The target was a DUF2288 family protein from Oligoflexus.

Target sequence: MSQNPELELRPKLAAEVDIAPWSALVRHFAFGRVYVVRPPWDILDAALALHRDDKAAVQEAMTQKRLEQPHDEEVQAWVTTNANFDVLVISPFVLIQVQNDRQT

Starting nanobody, numbered sequentially along the chain: QVQLVESGGGLVRPGGSLRLSCAASGSTSGISIMGWYRQAPGKQRELVARIGKYGFTNYADSVKGRFTISRDNAKNAVYLQMNSLKPEDTAVYYCNALSYSPYRISYWGQGTQVTVSS

Folding the sequences together gives this model.
């Protein structure tokens, strides 16, 4: 079987996504490692762009606010609620994404 | 495609216990997060508990201390031990599996009814 690393990358990274409360992320945030992934990106879109060192895609995502460091206001809310996130580490970045807990 | 099959629901008196089980089958390699949601009549589906691949958990405030989620990665199964059940816990409980491959998608079971009534 041909092993194309590109075809196996997404499922490999997807299997590493985990959850964490804000309290587990605070140290990483203090060191500037935490980046929030926002729609329409999911956490894997960000992970793939960073893994591939796709500087143009990363810069575009930052300009569009799809990938950015948390804002002070939302961090304050997350501290208060001890919010939970999907998390994926692409060293040195800790990628997080807020999930909607209510479904219809 | 992933299929989720729940079991373990039923009718129980307040203060009683139930254990829900859910097994995932199919293309399960991309599943990262599994969990349980519930929906009472006329309400939106809400999170009950989530569990990550390495056992980190997240619980709704209303169930903390009473419910325990656990996971068997080898079987691709997730469990919900429900203790000290209250009438407010009455709902259809849905198993959920979240995959980020080939794209971000949640898979849902068909649901199992839990009824807590005198």
């Amino acid at each position: 079987m041909s092993q194309n690393p590109e075809l196996e990358l997404r499922p490999k990274l997807a299997a590493e996504v985990d959850i964490a409360p804000w309290s587990a992320l605070v140290r990483h945030f203090a060191f500037g490692r935490v980046y929030v992934v926002r729609p329409p990106w999911d956490i894997l879109d960000a992970a793939l762009a960073l893994h591939r060192d796709d500087k143009a895609a990363v810069q575009e995502a930052m300009t569009q606010k799809r990938l950015e460091q948390p804002h002070d206001e939302e961090v304050q809310a997350w501290v208060t609620t001890n919010a939970n996130f999907d998390v994926l580490v692409i060293s040195p970045f800790v990628l997080i994404q807020v999930q909607n807990d209510r479904q219809t | 495609q992933v299929q989720l099959v729940e079991s373990g629901g039923g009718l129980v008196r307040p203060g009683g216990s139930l254990r829900l089980s859910c097994a995932a089958s199919g293309s399960t390699s991309g599943i990262s997060i599994m969990g349980w949601y519930r929906q009472a009549p006329g309400k939106q589906r809400e999170l009950v508990a989530r569990i990550g691949k390495y056992g980190f958990t997240n619980y709704a405030d209303s169930v903390k201390g009473r419910f325990t989620i656990s996971r068997d990665n080898a079987k691709n199964a997730v469990y919900l031990q429900m203790n000290s059940l209250k009438p407010e816990d009455t709902a259809v409980y849905y198993c959920n599996a979240l995959s980020y491959s080939p794209y971000r998608i949640s898979y849902w079971g068909q649901g199992t009814q839990v009824t807590v009534s005198s």

All structures and binding effects here came from computational prediction, and none was measured.

The first step was S99D in the nanobody's CDR3, where the serine had no lasting contact with the target. Predicted affinity fell sharply, and the model could not place the binder reliably. No lost contact explained this, though the added charge may have been unwelcome in the loop as it then stood. The starting design remained the current lead.

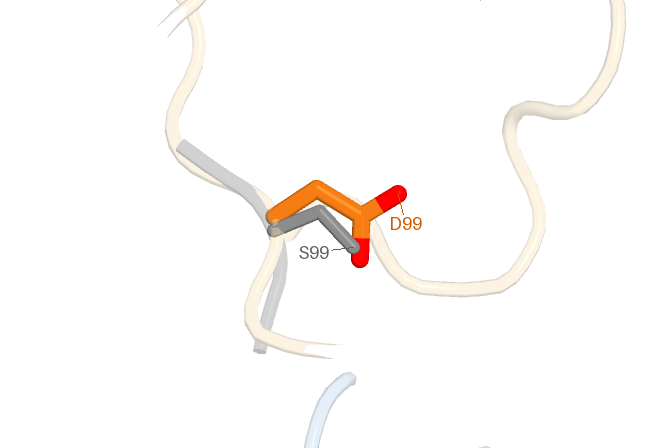
The S99D site, with no target residue near enough to draw; close-ups show old side chains in gray, new ones in orange and target residues in blue. These views use one predicted model apiece and draw its polar contacts as dashes; some don't hold up in repeat predictions, and the text doesn't count them.

Next came I33K in CDR1, replacing an isoleucine that rested against target I19. The swap was dropped after a steep fall in predicted affinity. No dependable pose emerged, probably because a charged lysine made a poor partner for that hydrophobic side chain.

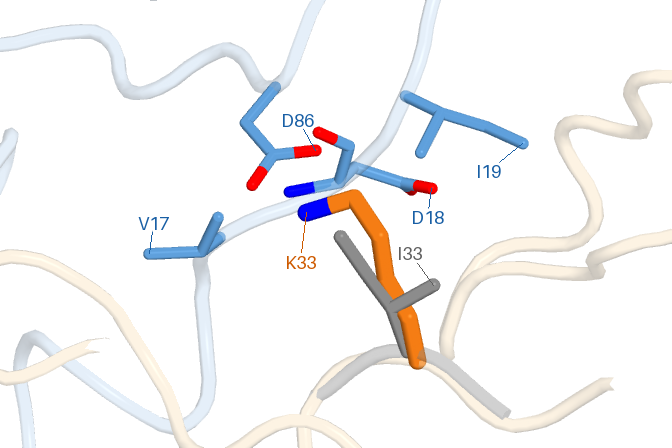
I33K, overlaid on the earlier pose, with target V17, D18, I19 and D86.

Step 3 combined S32G, Y54S, P102Y and Y103G. In CDR1, S32 had lain against target V17, and in CDR2, Y54 had hydrogen-bonded to target E16. In CDR3, P102 had a backbone hydrogen bond to target R10, which Y103 only grazed. Predicted affinity rose greatly, making this the current lead. The new S54 bonded to target D18 through both backbone and side chain, while G32, Y102 and G103 made only faint contacts. Binder K53 gained a backbone bond to D18, and binder F56 settled onto target A20 and P21. Smaller residues may have let CDR2 approach the target's strand more closely, but no single swap could be credited.

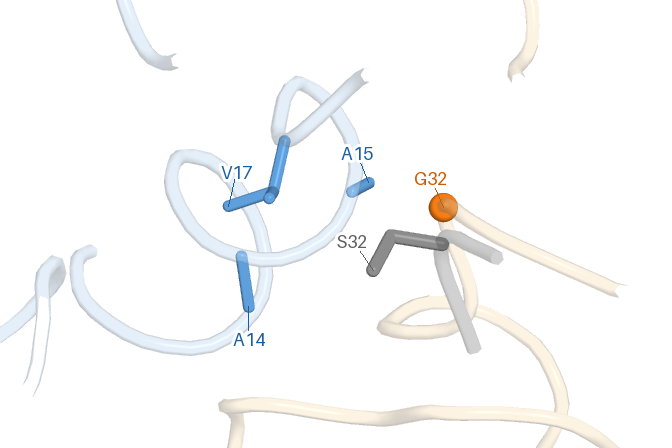
S32G beside target A14, A15 and V17.

G32S, K53R, S54G and F56N followed. G32 had brushed target A14, A15 and V17, K53 had bonded to target A15 and D18, S54 had bonded to D18, and F56 had covered target I19, A20, P21 and A24. Predicted affinity held about level, so the current lead stayed. R53 and G54 lost their positions' hydrogen bonds, but S32 gained one to the A14 backbone and N56 one to D18. The gains and losses plausibly cancelled.

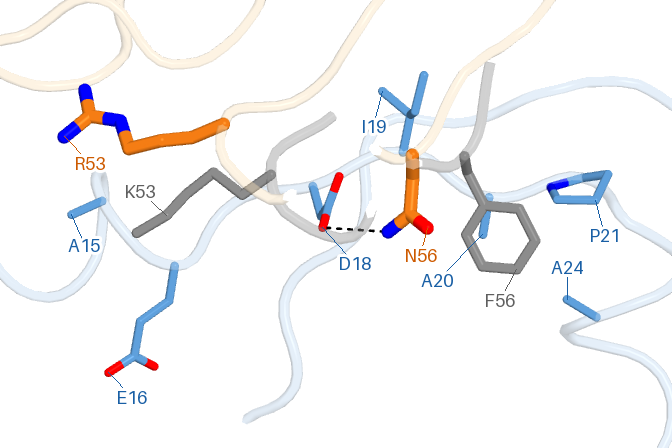
F56N and K53R with target A15, D18, I19, A20 and P21.

Step 5 tried R50F, S54M, Y100N and S101D. In CDR2, R50 had formed a salt bridge with target D86 and contacted target I19 and Q99, while S54 held D18. Y100 had lain among target A14, V17, D42, I43 and L44, bonding to R10 and D86, and S101 had touched target P11. Predicted affinity plunged, and the set was discarded. The binding position became uncertain. Phenylalanine could not replace the salt bridge, nor methionine the serine's hydroxyl, though the swaps' effects were inseparable.

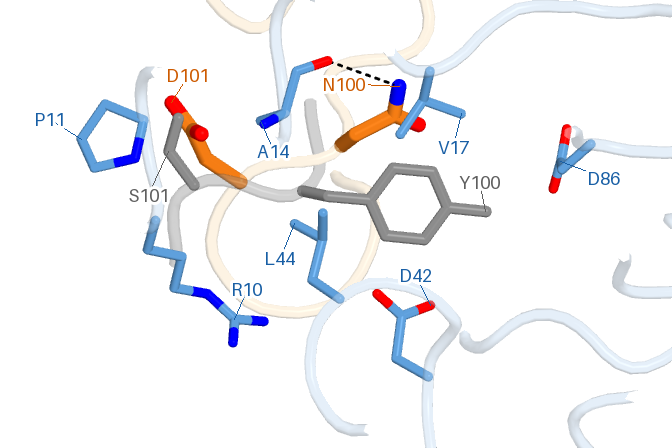
Y100N and S101D with target R10, P11, A14, D42, L44 and D86.

The next variant carried F56Y, Y100F, Y102R and G103S. F56 had covered the target patch around I19, Y100 had reached target D86 from its hydrophobic surroundings, and Y102 and G103 had skimmed target R10. A large fall in predicted affinity ruled it out. Y56 kept most of its packing, F100 lost only the D86 hydrogen bond, R102 made a backbone bond to R10, and S103 added little. Such modest changes did not clearly explain the fall, although repulsion between binder R102 and target R10 may have contributed.

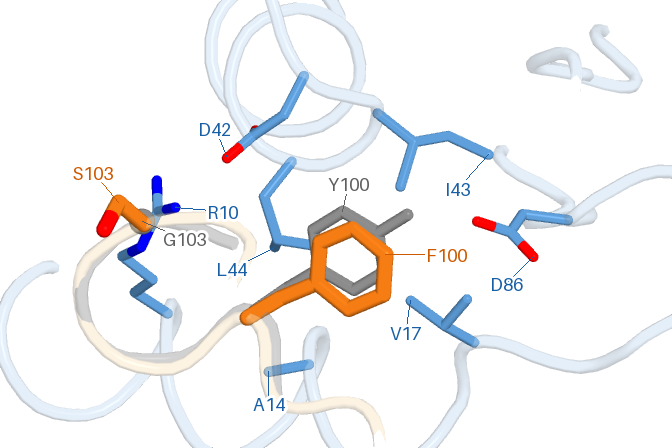
Y100F and G103S with target R10, A14, V17, D42, L44 and D86.

Step 7 changed CDR2 with R50Y, S54L and F56N, at residues that had respectively engaged target D86, D18 and the I19 patch. Predicted affinity fell far below that of the current lead, with no trustworthy pose. Since F56N had been tolerated in step 4, the likelier causes were the uncharged residue at 50 and the bulkier, nonpolar one at 54.

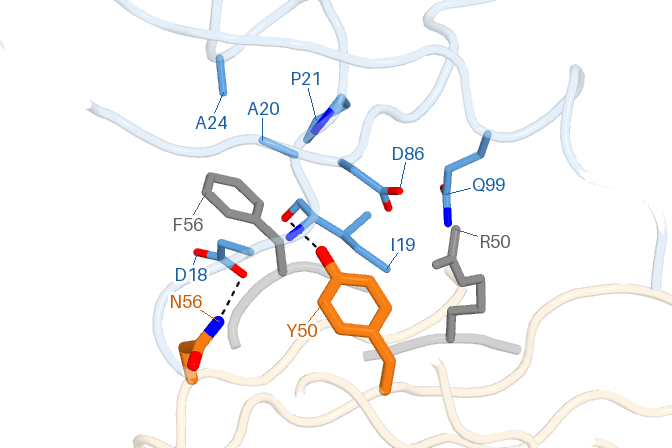
R50Y and F56N with target D18, I19, P21, D86 and Q99.

I33V, I51F and L98M were then made together. I33 had sat against target V17, D18 and I19, whereas I51 in CDR2 only grazed I19 and L98 in CDR3 only grazed target D86. This variant was rejected, its predicted affinity much lower and its pose unresolved. Valine may have underfilled the contact, or the other swaps may have disturbed the nanobody's own packing.

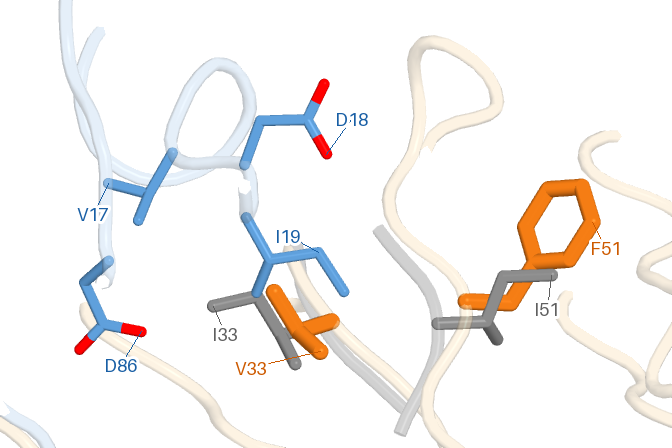
I33V and I51F with target V17, D18, I19 and D86.

Step 9 joined R50Y, K53W and Y100I. R50 and Y100 had both bonded to target D86, and K53 to target A15 and D18. Predicted affinity dropped heavily, leaving the current lead in place. The model found no convincing arrangement. Like the earlier variants lacking R50, this one suggested that the acidic D86 needed its positive partner, although R50 was never swapped alone.

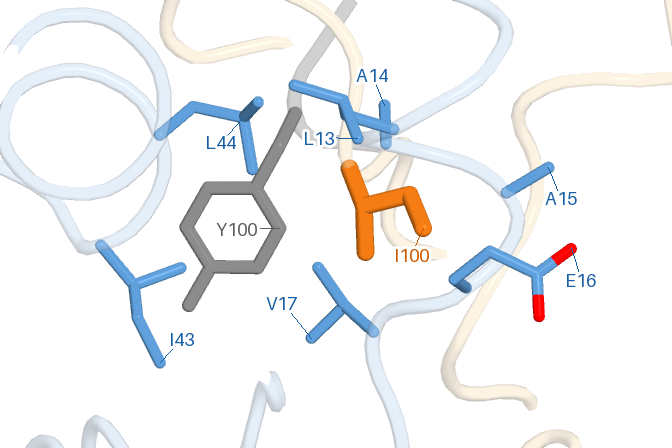
Y100I, overlaid on the earlier pose, with target A14, V17, I43 and L44.

G32V, K53R and Y100M came next. G32 had lain near target A14, A15 and V17, K53 had bonded to A15 and D18, and Y100 had spanned target A14 to D86. The result was a severe fall in predicted affinity, and none of the swaps was kept. No reliable complex was modelled. K53R had been tolerated before, so crowding by the branched V32 or a poor fit of M100 seemed more likely.

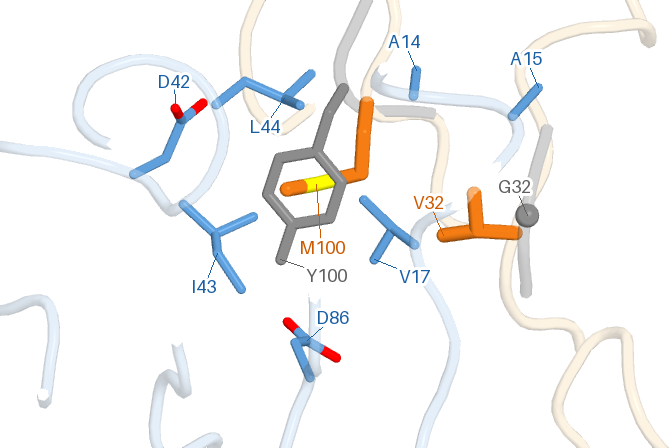
Y100M and G32V with target A14, A15, V17, L44 and D86.

Step 11 was F56S alone, replacing the ring that lay over target I19, A20, P21 and A24. Predicted affinity rose, and the variant became the current lead. S56 touched only I19. Binder R104 gained a backbone bond to target D42, while binder K53 lost its bonds to A15 and D18 and binder W108 left target Q103. The contacts did not account for the gain, but the ring was evidently dispensable, and a small side chain may have eased the fit.

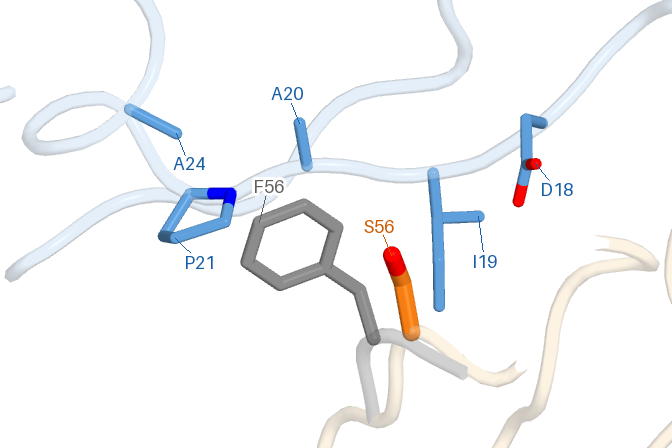
F56S with target D18, I19, A20, P21 and A24.

S29L, S54L, T57A and G103Y were tested on that background. S54 had bonded to target D18. The others had made glancing contacts: S29 in CDR1 with target P11 and A15, T57 with target I19 and N84, and G103 with target D42. Predicted affinity fell a long way, and the swaps were abandoned. L29 now leaned on P11, A57 had no stable contact and Y103 contributed little, while L54 lost both bonds to D18. As in steps 5 and 7, a large nonpolar residue at 54 probably suited the aspartate poorly.

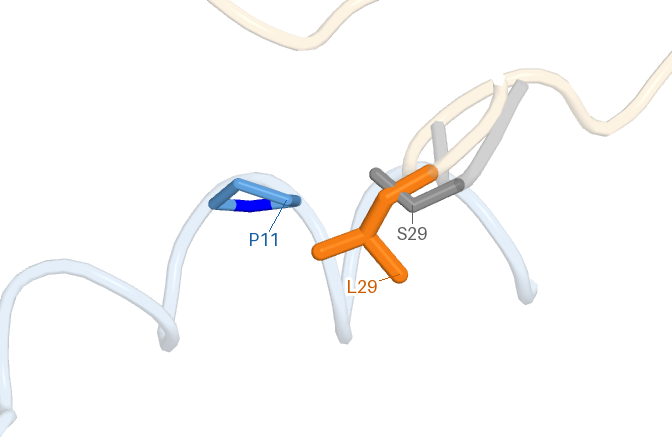
S29L beside target P11.

Step 13 brought together G52Y, S56V and Y100N. G52 had skirted target D18 and I19, S56 had touched I19, and Y100 had filled the site around target V17 and L44 while bonding to D86. The current lead stayed, as predicted affinity fell drastically. The pose was undetermined. A tyrosine in place of a glycine so near the target's strand could have obstructed CDR2, though that swap was not isolated.

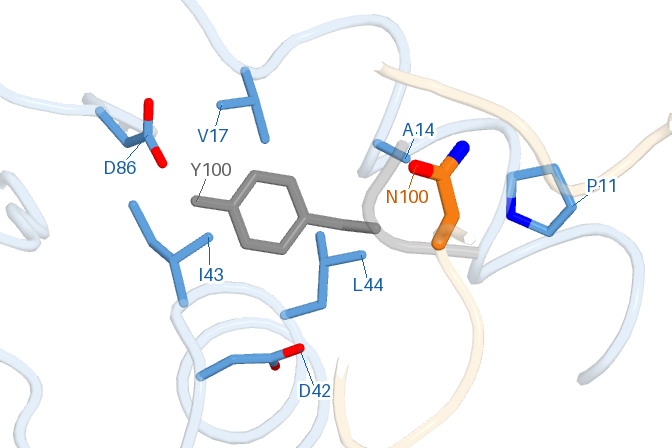
Y100N with target A14, V17, D42, I43, L44 and D86.

T57S, S99D and Y100N made up step 14. T57 had lightly touched target I19 and N84, S99 had no regular partner, and Y100 had contacted target A14, V17, D42, I43, L44 and D86. Predicted affinity rose, giving a new current lead. N100 hydrogen-bonded to D42 and rested on L44, D99 grazed A14, and S57 made no lasting contact. Binder K53 regained its backbone bond to target D18, S56 bonded to the I19 backbone, and S101 pressed against target R10. S99D had lowered predicted affinity alone, and Y100N had appeared only in poorly rated sets, so their effects seemed to depend on context. Removing the tyrosine may have let the loop accommodate the aspartate.

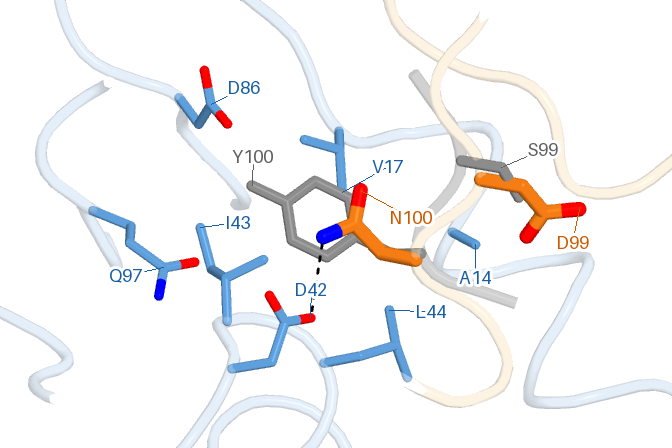
Y100N and S99D with target A14, V17, D42, L44 and D86.

S101I then replaced a serine that lay against target R10 and bonded to it through the backbone. Predicted affinity fell, so the serine was retained. I101 kept those contacts and added one with target P11, leaving the fall unexplained. A branched side chain may have constrained the loop.

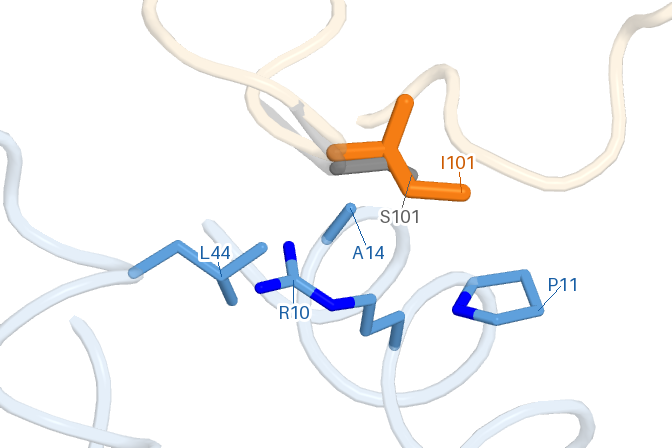
S101I with target R10, P11, A14 and L44.

Y102I swapped out a tyrosine that packed against target R10. Predicted affinity fell, and the current lead was unchanged. I102 had no persistent contact, suggesting that the flat ring suited the arginine better, as aromatic rings often do.

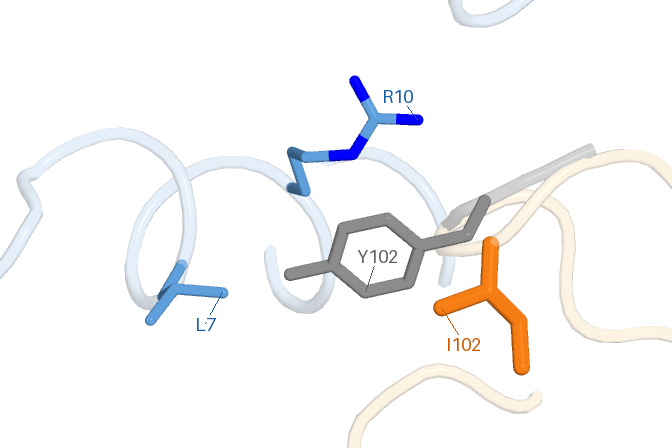
Y102I with target L7 and R10.

The best design was that of step 14, carrying S32G, Y54S, F56S, T57S, S99D, Y100N, P102Y and Y103G. Its interface was modelled confidently, and its predicted affinity was far above the starting design's.

Final sequence: QVQLVESGGGLVRPGGSLRLSCAASGSTSGIGIMGWYRQAPGKQRELVARIGKSGSSNYADSVKGRFTISRDNAKNAVYLQMNSLKPEDTAVYYCNALDNSYGRISYWGQGTQVTVSS

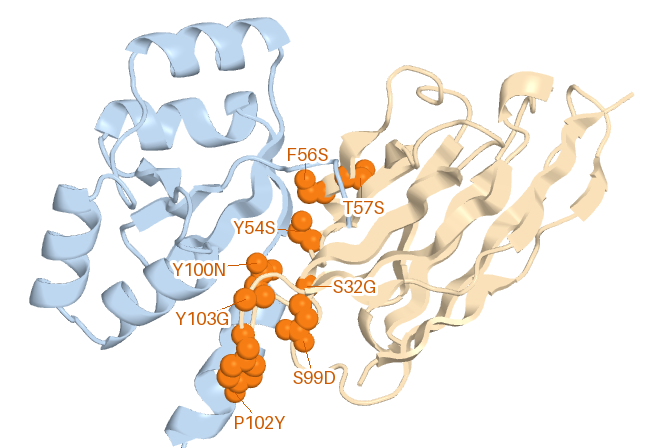
The final complex, with the target pale blue, the binder pale orange and side chains that differ from the start as orange spheres.

Overall, the predictions favored a hydrophobic isoleucine at binder position 33 against target V17 to I19, and arginine at 50 to pair with target D86, which binder R104 also bridged in the final model. Along target D18 and I19, they favored a compact, hydrogen-bonding CDR2, with serines at 54 and 56 and the backbone of K53. In CDR3, they favored serine at 101 and tyrosine at 102 against target R10, and asparagine at 100 facing target D42 and L44, though only alongside D99 and S57. Framework residues Y37, L47 and W108 added packing on target D101 and Q103.

The predictions disfavored lysine at 33, isoleucine at 101 or 102, and aspartate at 99 introduced alone. On the weaker evidence of combined swaps, they also argued against replacing R50 with an aromatic residue or putting bulky side chains at 32, 52 or 54.